# Minibinder variants against a Rhizobiaceae ribosomal-protein-alanine N-acetyltransferase

The surface covered by this minibinder was mostly β-strand, with backbone available for pairing and a hydrophobic patch bordered by charged residues. It belonged to ribosomal-protein-alanine N-acetyltransferase from Rhizobiaceae. All structures and binding outcomes described here were computed rather than measured.

Target sequence: MTTIRYAHSEDVPALAEVGMRAWEQAVTGVADLNALRDNARTAFLQFLSANWVKVIVAEDGGRIAGWAAREKLDEEITDLWVDPALQRRGIGTALLAAIEDEMRRSNVETADLQTHARNAPALAFFRNRGYSVNWLSVAYSPKLDRDVESVGLRRQLIEDQPIGYGPGGF

Starting binder: MIYRLRIHLPSPDKDGNPRIVTFRVIEDRDEDGFTTVILIREPGQDFPLDVIDHFFSSYRKGGYPNAEIEPQ

In silico complex, binder last:
């Protein structure tokens, strides 16, 4: 059973490990992993140490199975990481639903995110959950010495509806 | 630089009509000459998968074929 909660500061090492495993799977075949691993680990630890209060955690069987975050607490979902060993258990779906609910409670009307253009599983996952492609981008990455092909996706979270929501209204 | 791009897709729509998709394009070049190109959909349009593949394959060939630039 997947349980959703906010992160605690002591979660940071475990969250970074999950992020690293998910990141390595996502960039396999796209980038030279050996050159990038230490930088990626440092980036995860730096982000999580400074921003753990912004992080939503999924637990499965008492262990951290994934996490999601919005770096600026705005429309952009900047992180959605699921442990590859725990895939196909609805963890990504639960995390996405939880961060979307947080955004609705904060009166954020749209959710935006991006992924690599060649990441067909991610494209399918988000499109099956109501995301539409909003933009395409090509930008040179000096770090990778290649063009990076990206797809931006968007979902409307708050739709026009008759007045009938509770006193805290959306 | 910002402009509009009309693209004639090779596949028809669900009713068999020719498909033309319009994008706003944001193209920026840094001082080293490296380019960022962003295609943004117009409201009410979707990006079907063949548009995604068509754009990136055309860009790698040095252009965007079957396209017309419109003034802003």
């Amino acid at each position: 059973m997947t349980t959703i909660r906010y992160a605690h500061s002591e979660d940071v090492p475990a969250l970074a490990e999950v992020g690293m495993r998910a990141w390595e799977q996502a960039v396999t075949g796209v980038a030279d992993l050996n050159a990038l691993r230490d930088n990626a680990r440092t980036a995860f630890l730096q982000f999580l140490s400074a921003n753990w209060v912004k992080v939503i955690v999924a637990e499965d069987g008492g262990r951290i199975a994934g996490w999601a975050a919005r770096e600026k607490l705005d429309e952009e979902i900047t992180d959605l990481w699921v442990d590859p060993a725990l895939q196909r258990r609805g963890i990504g779906t639960a995390l996405l639903a939880a961060i979307e609910d947080e955004m609705r409670r904060s009166n954020v009307e749209t959710a935006d995110l991006q992924t690599h253009a060649r990441n067909a599983p991610a494209l399918a996952f988000f499109r099956n959950r109501g995301y539409s492609v909003n933009w395409l981008s090509v930008a040179y990455s000096p770090k990778l010495d290649r063009d990076v092909e990206s797809v931006g996706l968007r979902r409307q979270l708050i739709e026009d509806q008759p007045i009938g929501y509770g006193p805290g209204g959306f | 630089m910002i402009y509009r791009l009309r693209i004639h897709l090779p596949s028809p729509d669900k009713d068999g009509n020719p498909r033309i998709v319009t994008f706003r394009v944001i193209e920026d070049r840094d001082e080293d000459g490296f380019t960022t190109v962003i295609l943004i959909r117009e409201p009410g349009q979707d990006f079907p998968l063949d548009v995604i593949d068509h754009f990136f394959s055309s860009y790698r060939k040095g252009g965007y074929p079957n396209a017309e630039i419109e003034p802003q």

The 72-residue binder paired its third strand with target N134, L136 and V138, and laid its first helix over the neighboring side chains. Residues numbered above 100 belong to the target, and the rest to the binder. Each mutant was made from the best design up to that point, called the parent, and compared with it.

## The helix face and the paired strand

F56Y added a hydroxyl to a helix residue that lay against target A117, L136, V138 and E149. There was reason to expect weaker binding, and the parent was kept. The mutant could not be placed on the target with confidence, so its contacts were unknown. A hydroxyl may have been costly to bury in this largely nonpolar site.

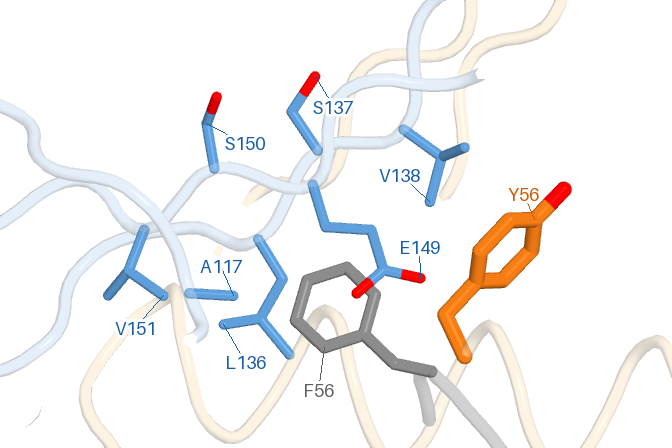
F56Y laid onto the parent's pose, with the old side chain in gray, the new one in orange, and target residues including A117, L136, V138 and E149 in blue. Only one of the repeated predictions is pictured each time, with dashes for its possible hydrogen bonds; the text follows the consensus of the predictions, so the two can differ.

L39D replaced a strand residue whose backbone hydrogen-bonded to that of target L136. Binding dropped, per the model, and leucine stayed. No reliable complex emerged, but aspartate is a poor strand former and would probably have brought a charge close to hydrophobic side chains.

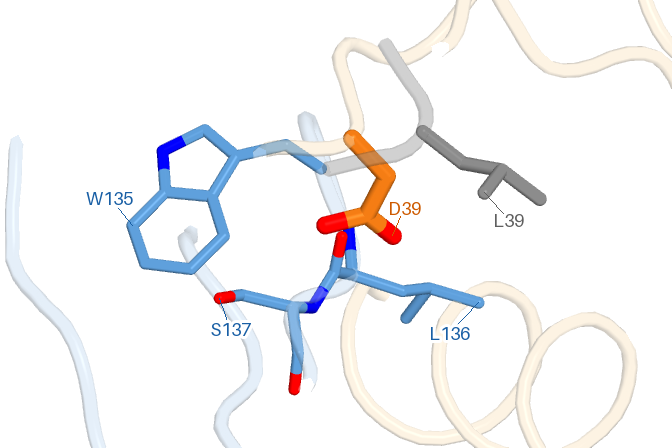
L39D laid onto the parent's pose, beside target W135, L136 and S137.

V37I enlarged the strand residue paired with target V138. Recognition of the target was predicted to continue essentially unaltered, so valine was retained. Isoleucine preserved the pairing, plausibly because it too is β-branched and suits a strand, although binder R41 lost its hydrogen bond to the target V133 backbone.

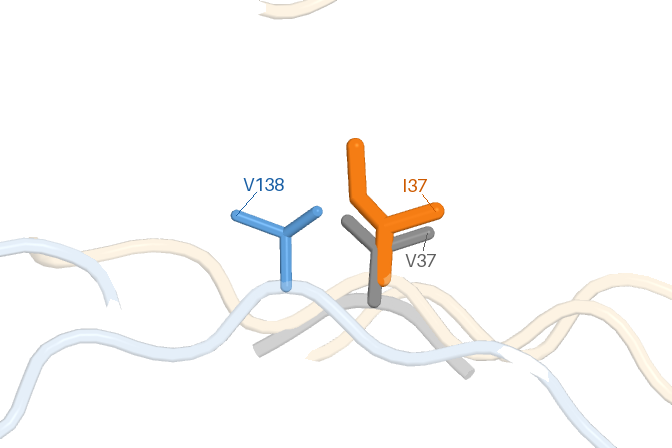
V37I beside target V138.

F34H put a smaller, more polar ring at a strand position resting on target Y140. The calculations gave reason to expect stronger binding, and this mutant became the parent. Histidine still rested on Y140, so the contacts did not explain the gain. A polar ring may have been better suited to the edge of the interface.

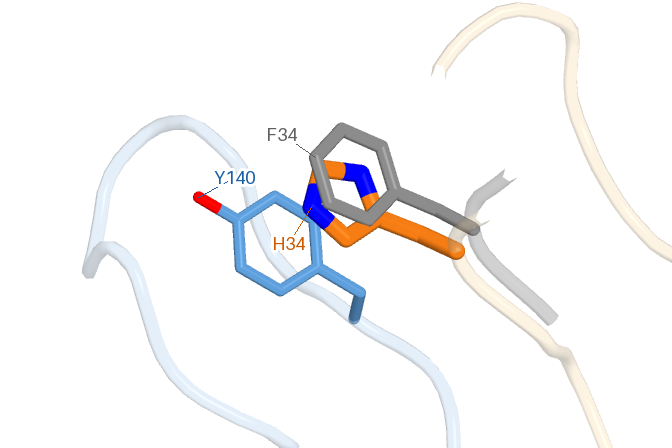
F34H next to target Y140.

F55V shrank a helix residue that touched target L136 and V138. Modelled binding rose, and the mutation was carried forward with F34H. Valine reached only L136. Elsewhere, binder F23 met target L136 and binder L49 met target L123, while binder F47 left L136. Removing the bulky ring may have let the surrounding side chains settle more comfortably.

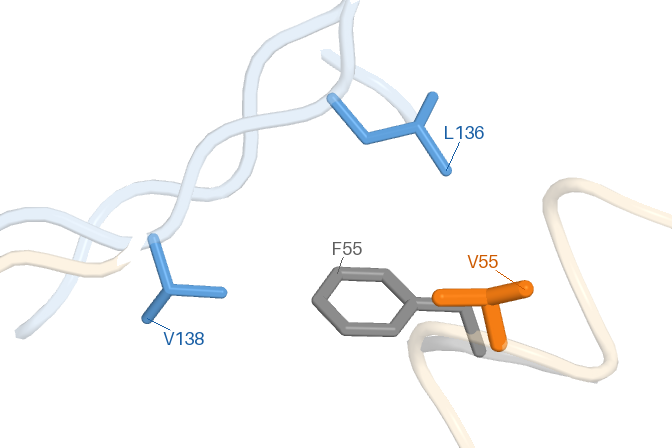
F55V with target L136 and V138.

## Side chains facing target W135 to V138

I38R placed a long, charged side chain at a strand position that only grazed target W135, L136 and S137. Recognition was expected to stay about the same, and the mutation was not adopted. Arginine lay against W135, but binder I52 lost contact with target V133, and the changes may have offset each other.

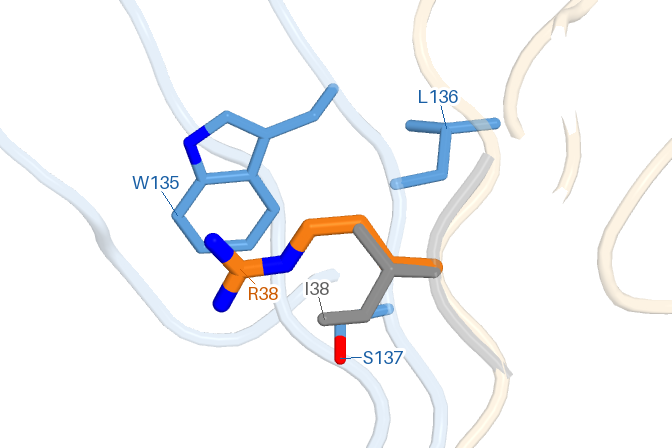
I38R alongside target W135, L136 and S137.

F56W enlarged the ring seated among target A117, L136, V138 and E149. The prediction pointed to weaker binding, so phenylalanine remained. Tryptophan kept those neighbors and added S137, showing that extra contact need not help. Together with F56Y, this suggested a site that fitted phenylalanine closely, with little tolerance for added bulk or polarity.

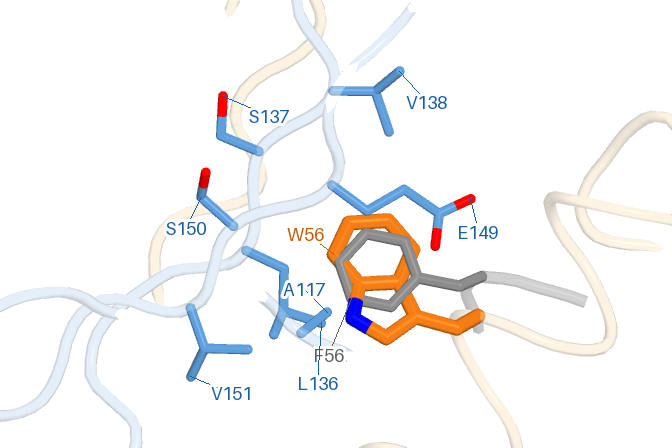
F56W among target residues including A117, L136, S137, V138 and E149.

Y59F removed the hydroxyl from a helix residue lying on target V138. Binding held steady, per the model, and the parent stood. The ring still met V138, suggesting that the hydroxyl mattered little. Binder F47 regained target L136, while binder R41 and I52 lost their contacts with target V133 and binder L49 left target L123.

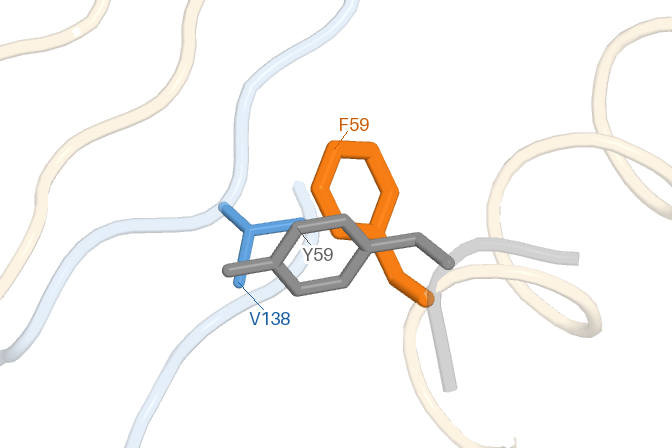
Y59F against target V138.

L39W introduced a large aromatic side chain where leucine had contributed a backbone hydrogen bond to target L136. Recognition was predicted to improve greatly, and this mutant became the parent. Tryptophan kept the bond and also spread over target L136, S137 and V138. Binder F47 gained contact with L136 as F23 lost it, and L49 left target L123. The broad indole probably buried surface that leucine could not cover.

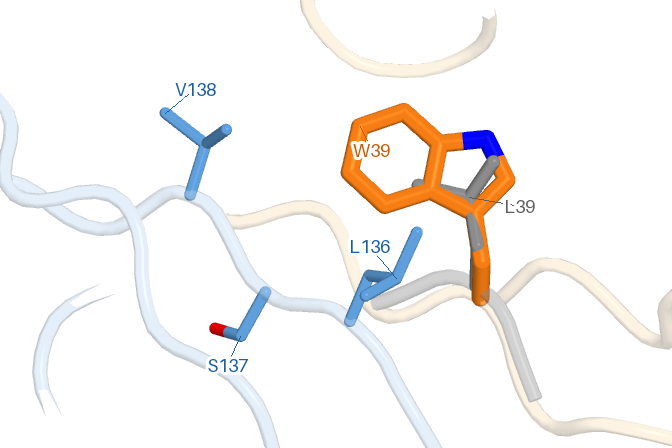
L39W with target L136, S137 and V138.

## The loop and the start of the helix

P48K exchanged a loop proline that just brushed target R127 for lysine. There was reason to expect neither stronger nor weaker binding, and proline stayed. Lysine was likewise only marginally in contact with R127, which may explain why the like charge was tolerated. Binder F23 replaced F47 against target L136, and binder L49 returned to target L123.

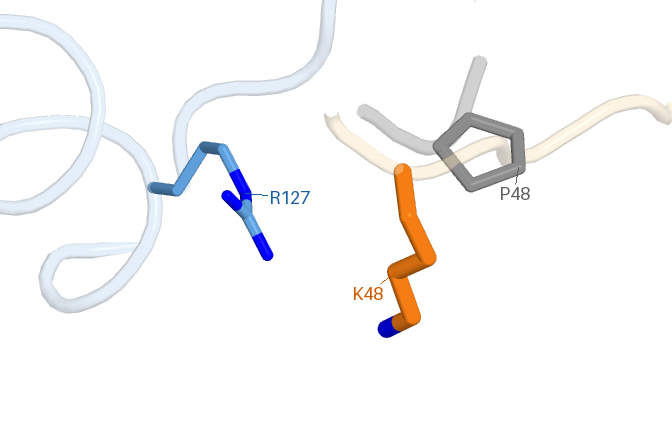
P48K near target R127.

I52V shortened a helix residue in contact with target L136. Computed binding held level, leaving the parent in place. Valine touched both V133 and L136, and binder L49 picked up target L123. Either branched hydrophobic side chain appeared adequate here.

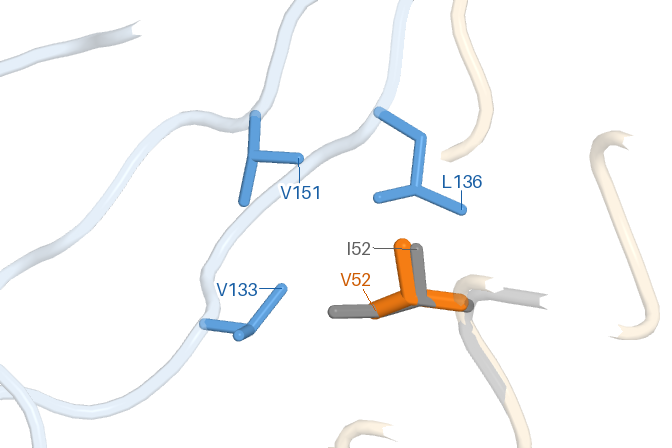
I52V with target V133, L136 and V151.

## The backbone-paired positions of the strand

W39V put a small side chain in place of the indole covering target L136, S137 and V138. Recognition was predicted to deteriorate sharply, and tryptophan was kept. Valine retained only the backbone bond to L136. Since valine favors strands, the loss most likely came from the missing side-chain packing.

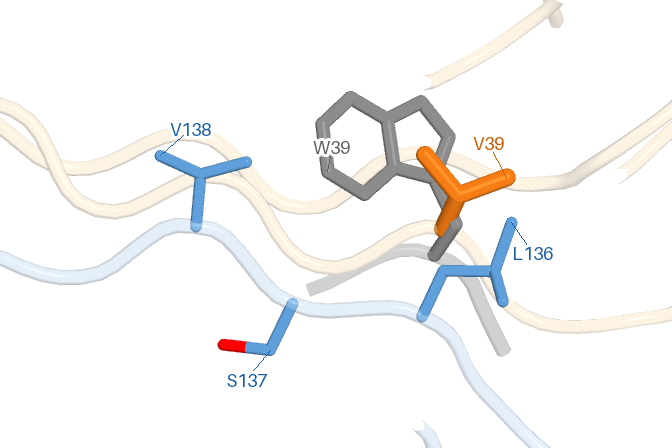
W39V beside target L136, S137 and V138.

V37H placed a polar ring on the residue paired with target V138. Weaker binding was expected, and the mutant was set aside. The backbone bond survived, so the contacts offered no explanation, though histidine's lower preference for strands may have contributed.

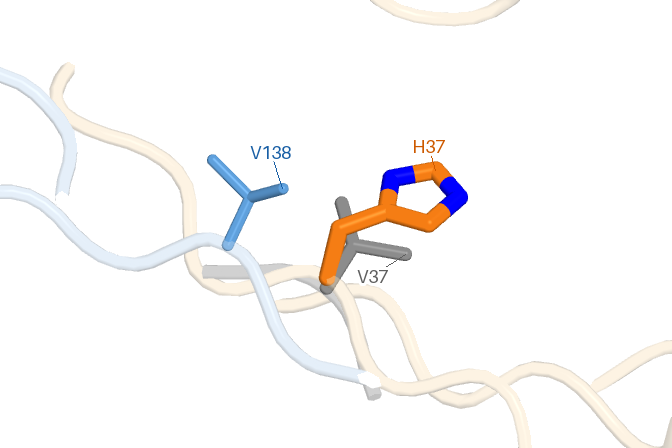
V37H next to target V138.

V37L replaced the same valine, opposite target V138, with another aliphatic residue. Binding fell in the model, and the parent was unchanged. Leucine kept the pairing and added a backbone hydrogen bond to target S137. With isoleucine tolerated and both histidine and leucine disfavored, β-branching seemed more important here than hydrophobicity alone.

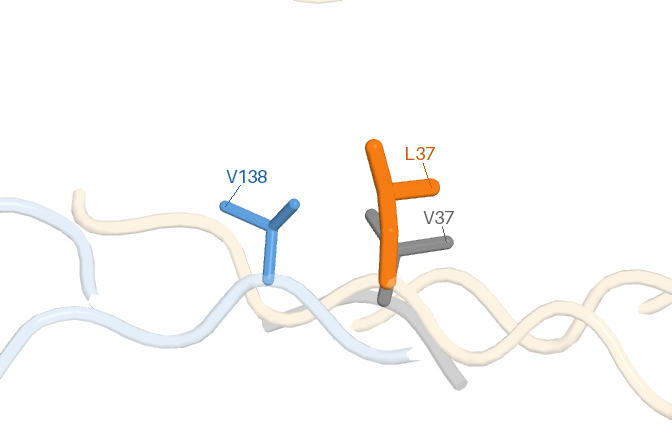
V37L opposite target V138.

W39Y substituted a smaller aromatic ring for the one spanning target L136, S137 and V138. Recognition was predicted to worsen, so tryptophan again stayed. Tyrosine held the backbone bond, but its ring reached only L136, which binder F23 now also touched. Aromatic character apparently could not make up for the reach of the indole.

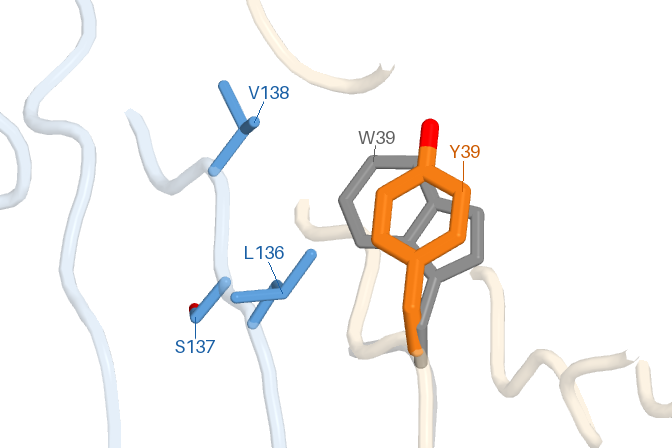
W39Y with target L136, S137 and V138.

R41K altered a residue that paired with and leaned on target N134 while hydrogen-bonding to the V133 backbone. There was reason to expect little change in binding, and arginine was retained. Lysine kept the hydrogen bonds, which probably sufficed, but lost the packing on N134. Binder R60 also no longer sat near the like charge of target R118.

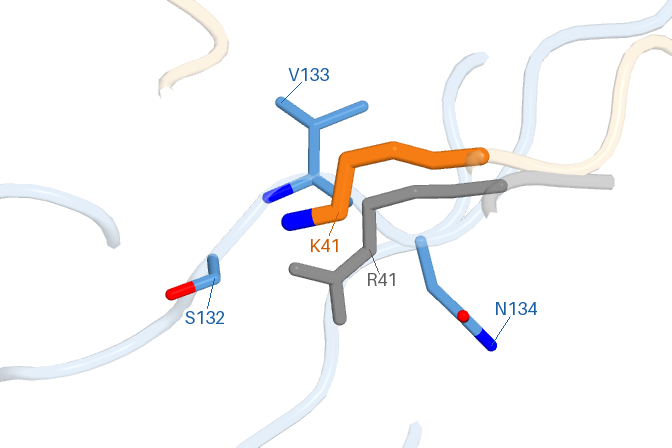
R41K along target S132, V133 and N134.

## The whole interface

The best design overall carried F34H, L39W and F55V. It was predicted to bind far better than the starting binder, and its interface was modelled with confidence.

Final binder: MIYRLRIHLPSPDKDGNPRIVTFRVIEDRDEDGHTTVIWIREPGQDFPLDVIDHVFSSYRKGGYPNAEIEPQ

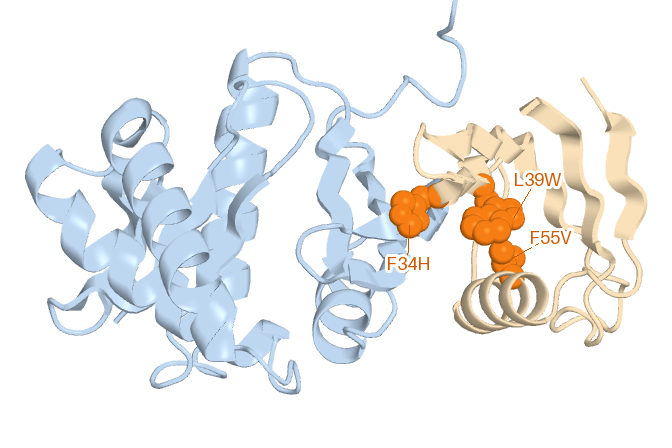
The final complex, with the target in pale blue, the binder in pale orange, and the side chains that differ from the start as orange spheres.

The predictions favored a binder strand paired through positions 37, 39 and 41 with target V138, L136 and N134. Tryptophan at 39 was the strongest preference, probably because it covered target L136 through V138. Position 37 favored a β-branched residue, 41 accepted arginine or lysine, and 34 did better with histidine than phenylalanine against target Y140.

On the helix, the predictions favored phenylalanine at 56 and valine over phenylalanine at 55. They accepted isoleucine or valine at 52 and tyrosine or phenylalanine at 59. Binder F47, lying on target V133 and L136, and binder R60, in a salt bridge with target E149, completed the interface but were never varied. The substitutions to avoid, by these predictions, were smaller or acidic residues at 39, residues without β-branching at 37, and larger or more polar rings at 56.